Binder design against an HTH domain-containing protein from Gemmiger

Target, the Gemmiger HTH domain-containing protein: MFLTAINNGEKISLYERRRRLITVLYERQNDTIGNLAFEFSVSSHTIRNDIRVLELEYPIYTKMGAGGGVFILDSSRLQQRWLTVRQRELLMDVCGILDDEQTLMMKSIIGGLSP

Starting minibinder: SLVSQILIYAIEVIMAESEEELEKYRKKLLKRLREVKAKGGLSKEERKFLASHFKEALQIAKEYADGESLENTKKKYNELKKRIESQ

Predicted structure:
């Protein structure tokens, strides 16, 4: 369990909250929007906005409906080689020299798209 | 060329099998990216070169990530590397 509740009431920057959120998702592999909103003491709308930004940079996606929530790409595939956080950050730095179409292609490879 | 080195180092970062190898190519990649930024971005010729090879480089990375055999992936990478280093 991440220690986000200990920092409740602190003025945490948008950037710091998003880093803690991605850490929790890596640890749990998935969670619901409602549970994340509760743990971070923010609205569900805030968590959805965070996830939309994080989807551009990390291999996460959302599913709607029953059993839905926020998911990390399933790492149970034995042959699948997942990029580490460090590798993904470096490839995101490459996006700084790419045009818009190339950036979309790179981000699609880095993070994957929700089914 | 500067673009060819960026493409090569990006693939090496993806295919790195150790922290030492990753750090080696991380440093090389970041240095080249800073050089592009320092000169104000890619030239028109550099953008054309990047566009002509970018999709192939991404396909190699995707095949590696999808668990294609390392031998086959390295073969495709070495063929790309020879081609773009000669330009």
């Amino acid at each position: 369990m991440f220690l986000t509740a200990i920092n409740n009431g602190e003025k945490i920057s948008l950037y710091e909250r998003r880093r803690r959120l991605i850490t929790v998702l890596y640890e749990r592999q998935n969670d619901t929007i409602g549970n994340l909103a509760f743990e971070f003491s923010v609205s569900s709308h805030t968590i959805r906005n965070d996830i939309r930004v994080l989807e551009l940079e990390y291999p996460i996606y959302t599913k709607m409906g029953a059993g839905g929530g926020v998911f990390i790409l399933d790492s149970s595939r034995l042959q699948q080689r997942w990029l580490t956080v460090r590798q993904r950050e470096l490839l995101m730095d490459v996006c700084g020299i790419l045009d818009d179409e190339q950036t979309l292609m790179m981000k699609s490879i880095i993070g994957g798209l929700s089914p | 060329s500067l673009v060819s080195q960026i493409l090569i180092y990006a693939i090496e970062v993806i295919m790195a099998e150790s922290e030492e190898e990753l750090e080696k190519y991380r440093k090389k990649l970041l240095k080249r990216l800073r050089e592009v930024k320092a000169k104000g971005g890619l030239s028109k010729e550099e953008r054309k070169f990047l566009a002509s090879h970018f999709k192939e480089a991404l396909q190699i990375a995707k095949e590696y990530a999808d668990g294609e055999s390392l031998e086959n992936t390295k073969k495709k990478y070495n063929e790309l590397k020879k081609r773009i280093e000669s330009q």

All structures here were generated computationally, and their effects on binding were predicted, not measured.

The first mutant, E19D with A65V, was flagged for a predicted gain in affinity. On the binder's third helix, Val65 kept alanine's backbone hydrogen bond to target Arg81, lost the one to Gln80, and brought its larger nonpolar side chain against Leu83. Binder Asp19 grazed target Arg86, where glutamate had made no lasting contact. Either swap could have helped, and both entered the running best.

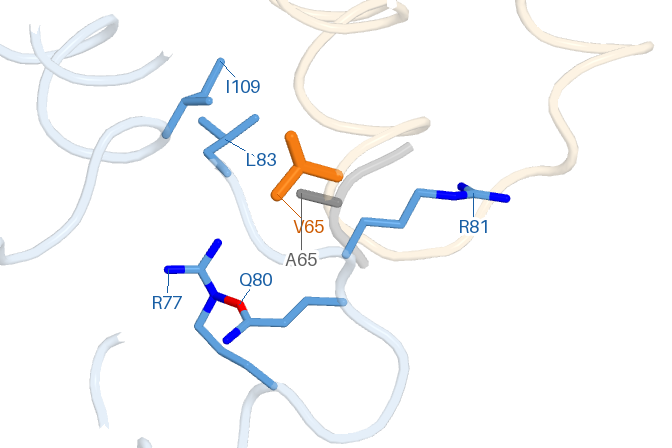
A65V near target Gln80, Arg81 and Leu83, with the old side chain gray, the new one orange and target residues blue. Each close-up shows one of several predicted models, with close polar atoms joined by dashes; some don't hold up in repeat predictions, and the text doesn't count them.

Predicted binding after F54Y was on par with that of the running best. Binder Phe54, also on helix 3, had rested against target Leu98, Gln102, Met105 and Met106, while the more polar tyrosine kept only Gln102 and Met105. A new salt bridge from binder Lys55 to target Glu101 may have compensated. The swap was not kept.

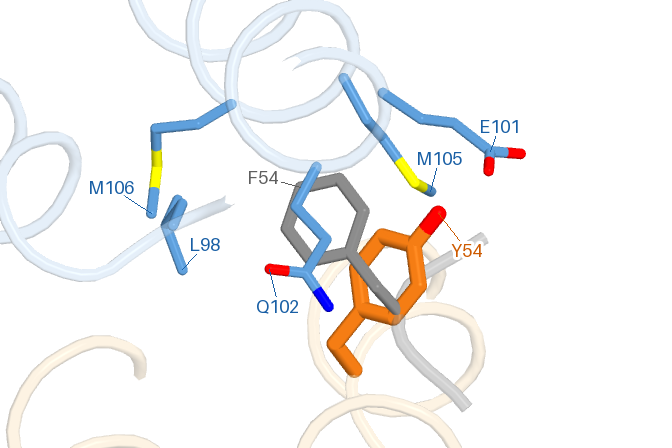
F54Y with target Leu98, Glu101, Gln102, Met105 and Met106.

With F54Y, V65A and N78D together, predicted binding went down. Tyr54 hydrogen-bonded to the backbone of target Gln102 but again lost Met106. Ala65 traded target Leu83 for packing against Arg81 and Leu113, and binder position 78 stayed out of contact. Binder Tyr64 and Glu68 also lost their backbone hydrogen bonds to target Arg81, a possible cost. The mutant was dropped.

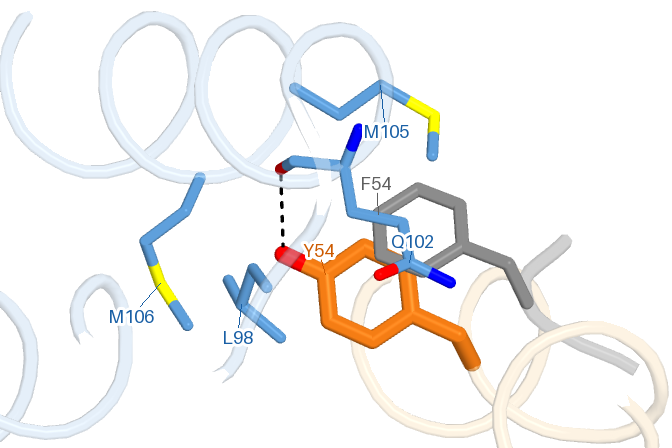
F54Y beside target Leu98, Gln102, Met105 and Met106.

After A16V and F54N, modelled binding deteriorated sharply. The binder could not be placed reliably, so its new contacts were unknown. Loop residue Ala16 had only brushed target Gln87, which made replacing the well-packed Phe54 ring with a small polar amide the likelier cause. Neither swap was retained.

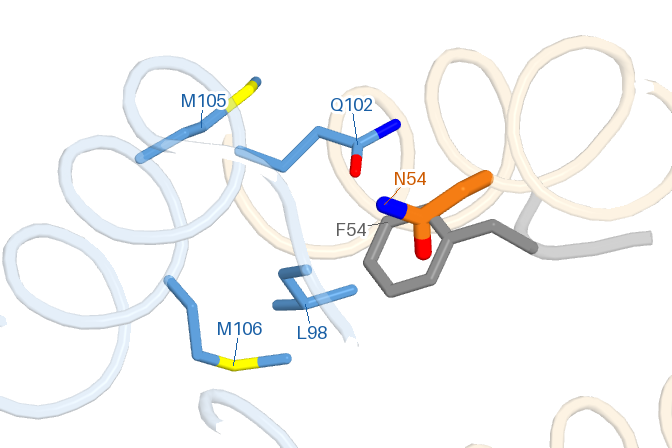
F54N with target Leu98, Gln102, Met105 and Met106.

Where L58M, V65S and D66Q were made, predicted affinity was preserved. Methionine, similarly nonpolar, covered the same target residues as Leu58: Met105, Met106 and Ile109. Ser65 left target Arg81 and Leu83 for Gly112 and Leu113, and Gln66 gave up aspartate's faint contact with target Gln79 and Gln80. This end of helix 3 seemed adaptable, but the running best stood.

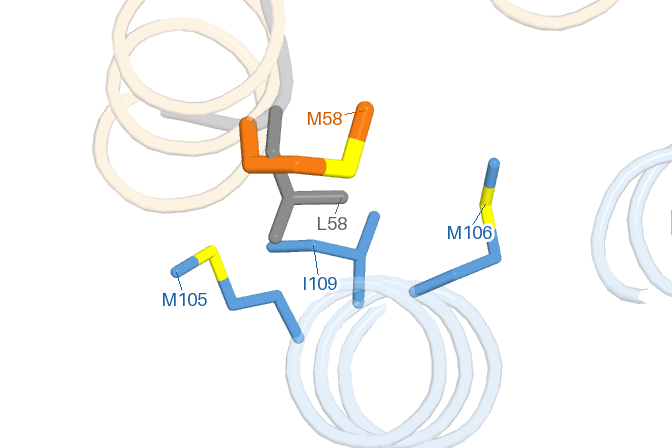
L58M near target Met105, Met106 and Ile109, with the old binder overlaid on the new pose.

L58F alone was flagged for a predicted affinity gain. Like leucine, the ring touched target Met105, Met106 and Ile109, and its broader face may have fitted the flexible methionines better. Elsewhere, binder Leu50 gained target Leu98, while binder Lys55 lost target Met105. The swap joined the running best.

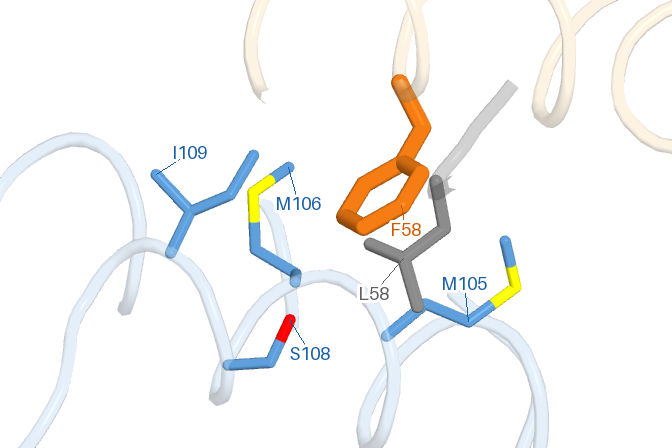
L58F among target Met105, Met106, Ser108 and Ile109.

Computed binding after K62M was far worse than that of the running best. Lys62 on helix 3 had lain against target Ile109, whereas methionine met Leu113 in a shifted pose. Binder Tyr64 and Val65 lost their backbone hydrogen bonds with target Arg81, which perhaps outweighed new contacts with target Arg86, Leu90 and Leu91. Lysine stayed.

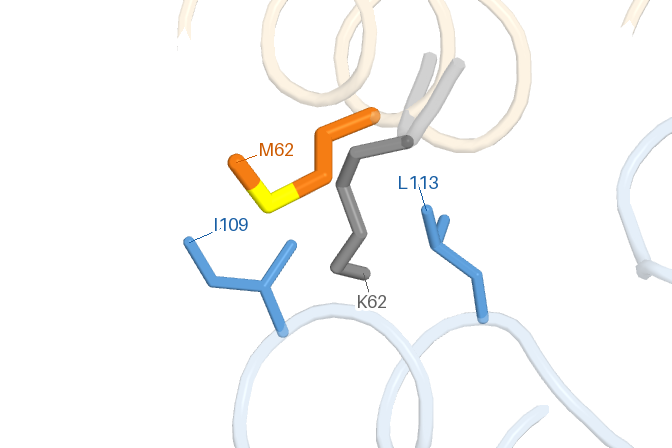
K62M near target Ile109 and Leu113, with the old binder overlaid on the new pose.

With S18T, L30Q and F58L, predicted binding went up. On helix 2, Gln30 kept leucine's contact with target Leu90 and added a hydrogen bond to Asp93, which a leucine side chain cannot offer. Thr18 lost serine's marginal contact with target Tyr15. The pose shifted, and the restored Leu58 met target Met106, Ile109 and Ile110, leaving Met105. Binder Leu50 gained target Val94 and Ile97, and binder Arg47 reached target Leu98. This reseating on nonpolar surface may explain the gain, although no swap was isolated. All three were carried forward.

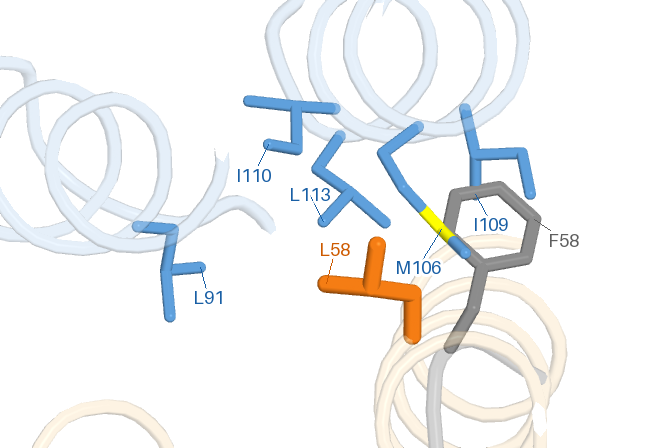
F58L near target Met106, Ile109 and Ile110, with the old binder overlaid on the new pose.

After A51W, F54M and L70Y, modelled binding deteriorated greatly. Ala51 had touched only target Gln102, but tryptophan also spread over Leu98, Met105, Met106 and Ile109, and the binder moved. Phe54 had by now settled against target Leu91, Val94 and Met106; methionine only skimmed Leu91 and Met106. On helix 4, Tyr70 lost leucine's contact with target Leu78. The added bulk apparently could not repay these losses, and the mutant was discarded.

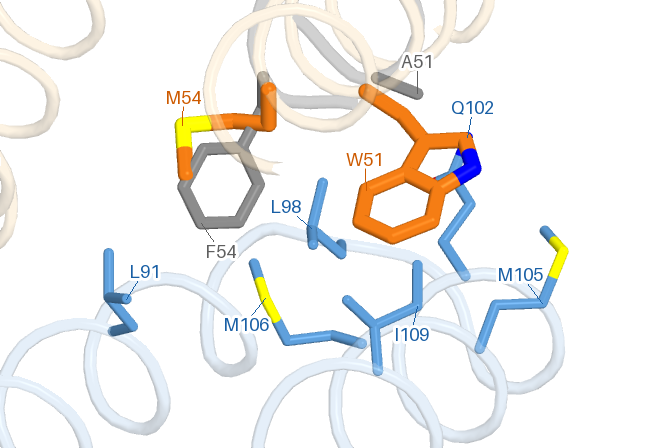
A51W and F54M near target Leu91, Gln102 and Met106, with the old binder overlaid on the new pose.

Where K55L was made, predicted affinity held. Leucine lay against target Met105 and Met106 as lysine had, suggesting that lysine's hydrocarbon stem already did the job on this part of helix 3. Binder Arg47 gained a salt bridge to target Asp99, while binder Lys62 lost target Leu113. The swap was not adopted.

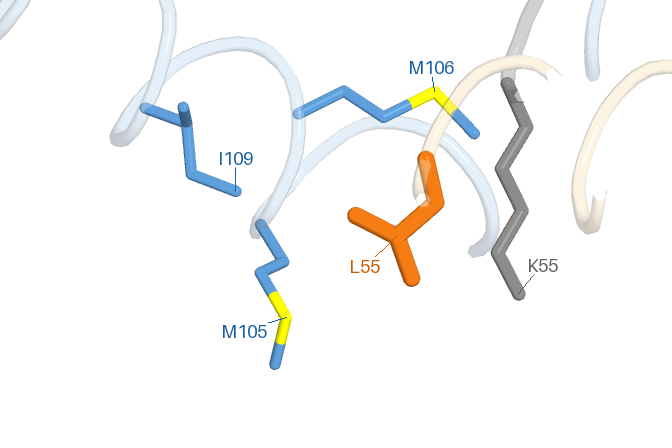
K55L with target Met105, Met106 and Ile109.

D19S with L42K was flagged for a large predicted loss of affinity. Ser19 lost a weak contact with target Arg86. In the loop before helix 3, Lys42 kept leucine's contact with target Ile97 and hydrogen-bonded to its backbone. However, the pose changed, separating binder Ile14, Arg47 and Leu50 from target Leu83, Leu98 and Val94, respectively. A charge may have suited this nonpolar spot poorly. Both swaps were dropped.

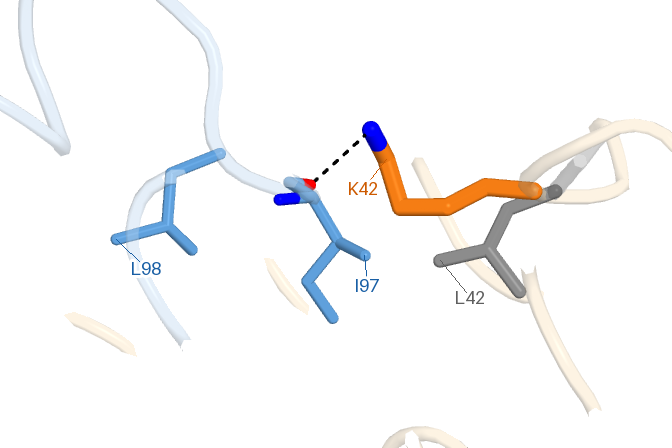
L42K near target Ile97 and Leu98, with the old binder overlaid on the new pose.

Predicted binding after A16F and L22D was far below that of the running best, and no dependable pose emerged. Ala16 had sat just within reach of target Arg77 and Gln87, and Leu22 on helix 2 had leaned on target Arg86 and Gln87. Crowding by phenylalanine or poorer packing by the short, charged aspartate were both plausible. Neither swap was kept.

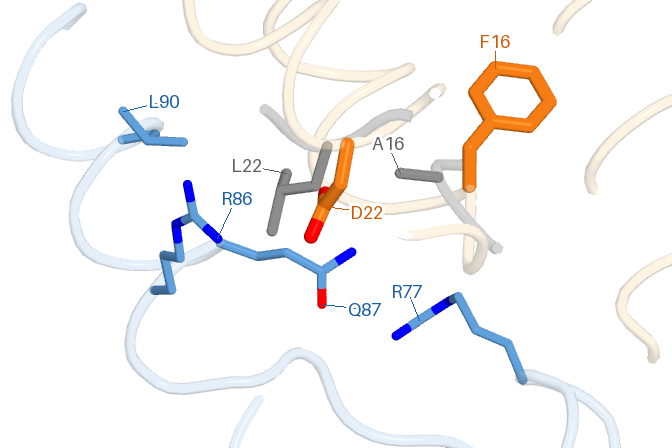
L22D and A16F near target Arg77, Arg86, Gln87 and Leu90, with the mutant overlaid on the earlier pose.

With F54Y and Q59L, predicted binding went down steeply. Tyr54 left target Leu91, Val94 and Met106 for Leu98, Gln102 and Met105, hydrogen-bonding to the Gln102 backbone. Binder position 59 merely exchanged a light touch on target Ile109 for one on Met105. As the pose moved, binder Gln30 lost its bond to target Asp93. Tyrosine had been tolerated earlier, so its hydroxyl may have been a poorer fit for the ring's newer, more hydrophobic site. The mutant was set aside.

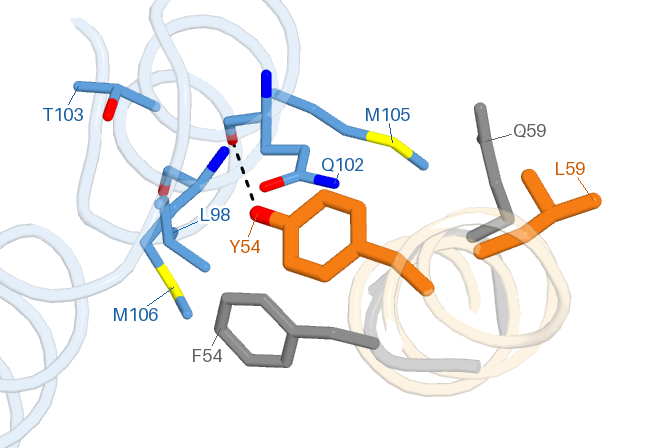
F54Y and Q59L near target Leu98, Gln102 and Met105, with the old binder overlaid on the new pose.

After E63A, modelled binding deteriorated severely. Neither side chain at this helix 3 position made a lasting target contact, so direct contacts did not explain the result. The binder nevertheless shifted, and its Ile14, Arg47 and Leu50 lost target Leu83, Leu98 and Val94, respectively. Glutamate was retained.

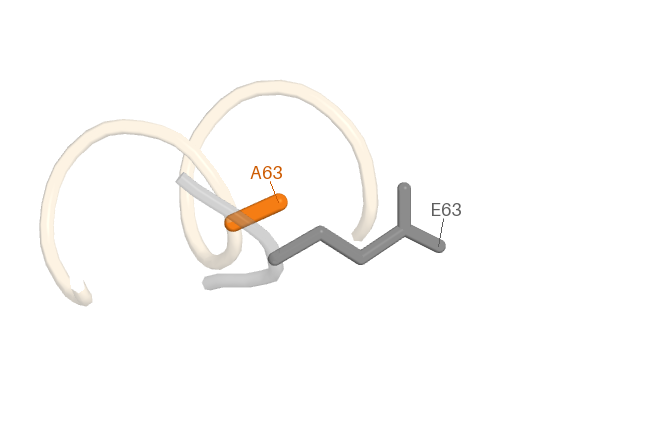
E63A with the old binder overlaid on the new pose and no target residue near enough to draw.

Where Q59L and V65A were made, predicted affinity was preserved. Leu59 made fuller contact with target Ile109 than glutamine had, and Ala65 touched target Trp82 where valine had met Leu113. Binder Ile14 and Lys62 lost some packing, perhaps cancelling any benefit. The tolerance of Q59L here pointed toward tyrosine as the problem in their earlier pairing. The running best was unchanged.

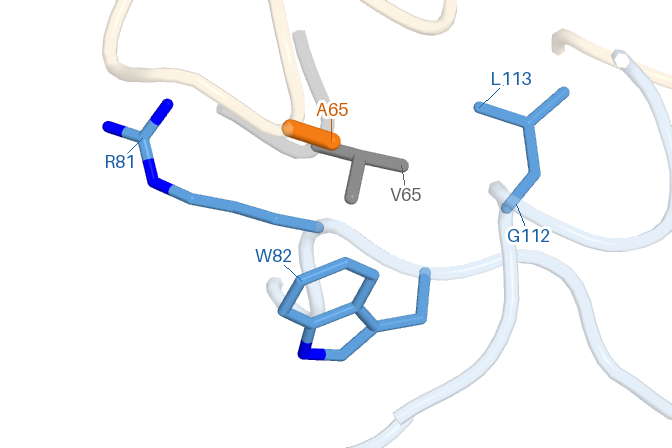
V65A with target Arg81, Trp82, Gly112 and Leu113.

L29V with L42V was flagged for a large predicted affinity loss. On helix 2, Val29 touched target Leu90 instead of Val94, while Val42 still reached target Ile97. The pose shifted, and binder Leu33 and Val36 came off that isoleucine as binder Val3 and Ile6 moved onto it. The shorter side chains may have lacked the reach to seat helix 2. Both leucines stayed.

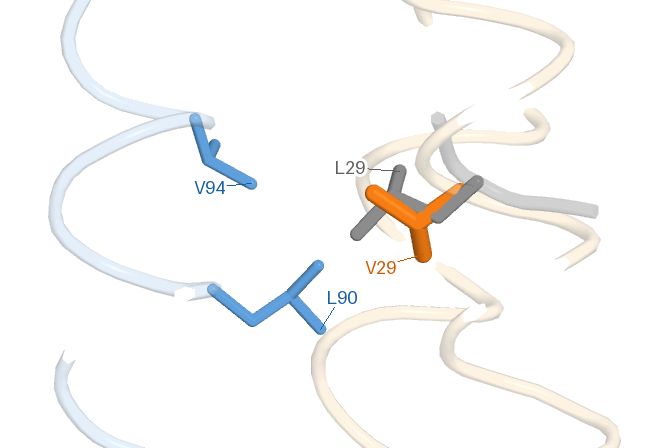
L29V near target Leu90 and Val94, with the old binder overlaid on the new pose.

Computed binding after L22D, R47K and L50M was much worse than that of the running best. Asp22 hydrogen-bonded to target Gln87 but lost Arg86. Lys47 kept target Leu98 and added a salt bridge to Asp99. Met50 held target Leu98 but gave up Val94 and Ile97, and binder Val13 and Ile14 also lost contacts. The new polar bonds apparently did not make up for the lost packing, and the mutant was rejected.

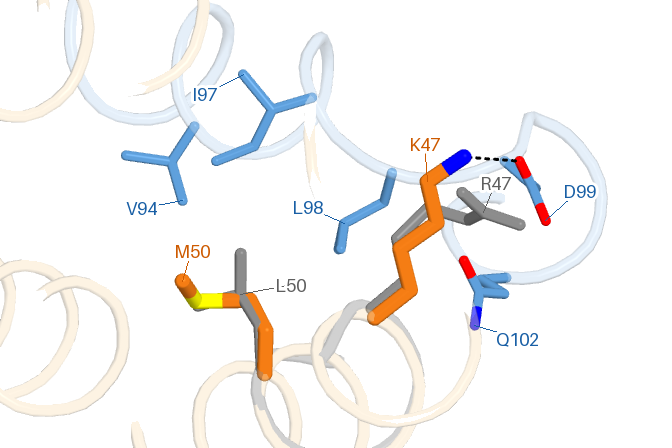
R47K and L50M near target Val94, Ile97, Leu98 and Asp99, with the old binder overlaid on the new pose.

The best design overall was the eighth mutant, which differed from the start by S18T, E19D, L30Q and A65V. It was predicted to bind far better than the starting design, with a confidently modelled interface.

Final sequence: SLVSQILIYAIEVIMAETDEELEKYRKKLQKRLREVKAKGGLSKEERKFLASHFKEALQIAKEYVDGESLENTKKKYNELKKRIESQ

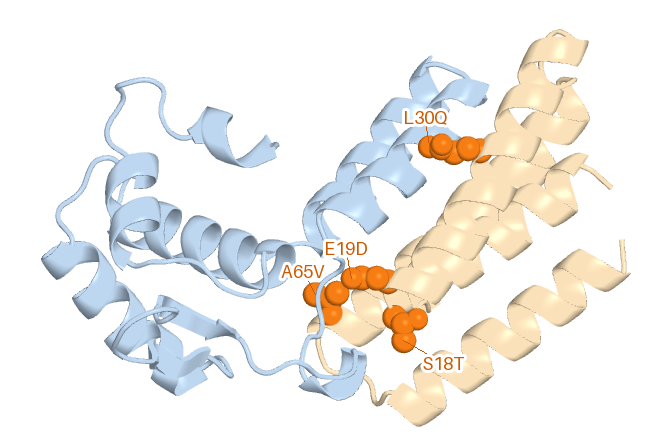
The final complex, with the target pale blue, the binder pale orange and side chains that differ from the start as orange spheres.

The predictions favored nonpolar coverage of the target helices spanning Leu90 to Leu113. Binder Leu29, Leu33, Val36, Leu42 and Leu50 covered the patch around target Val94 and Ile97, while binder Phe54 met target Leu91, Val94 and Met106. No mutant replacing that phenylalanine improved. Binder position 58 suited a sizeable hydrophobic residue, with phenylalanine preferred in the earlier pose and leucine serving in the final one. Polar contacts lined this core: binder Gln30 to target Asp93, binder Glu23 to target Arg86, the binder's Val13 and Ile14 backbones to target Gln87, and its Tyr64 and Glu68 backbones to target Arg81. Binder positions 55, 59 and 65 allowed some variety.

The predictions disfavored K62M and E63A individually. They also disfavored combinations that shortened or charged the leucines at binder positions 22, 29 and 42, removed the ring at 54, or added bulk at 16 or 51, though blame within those mutants remained uncertain. Overall, they favored adding hydrogen bonds only where the hydrophobic packing was preserved.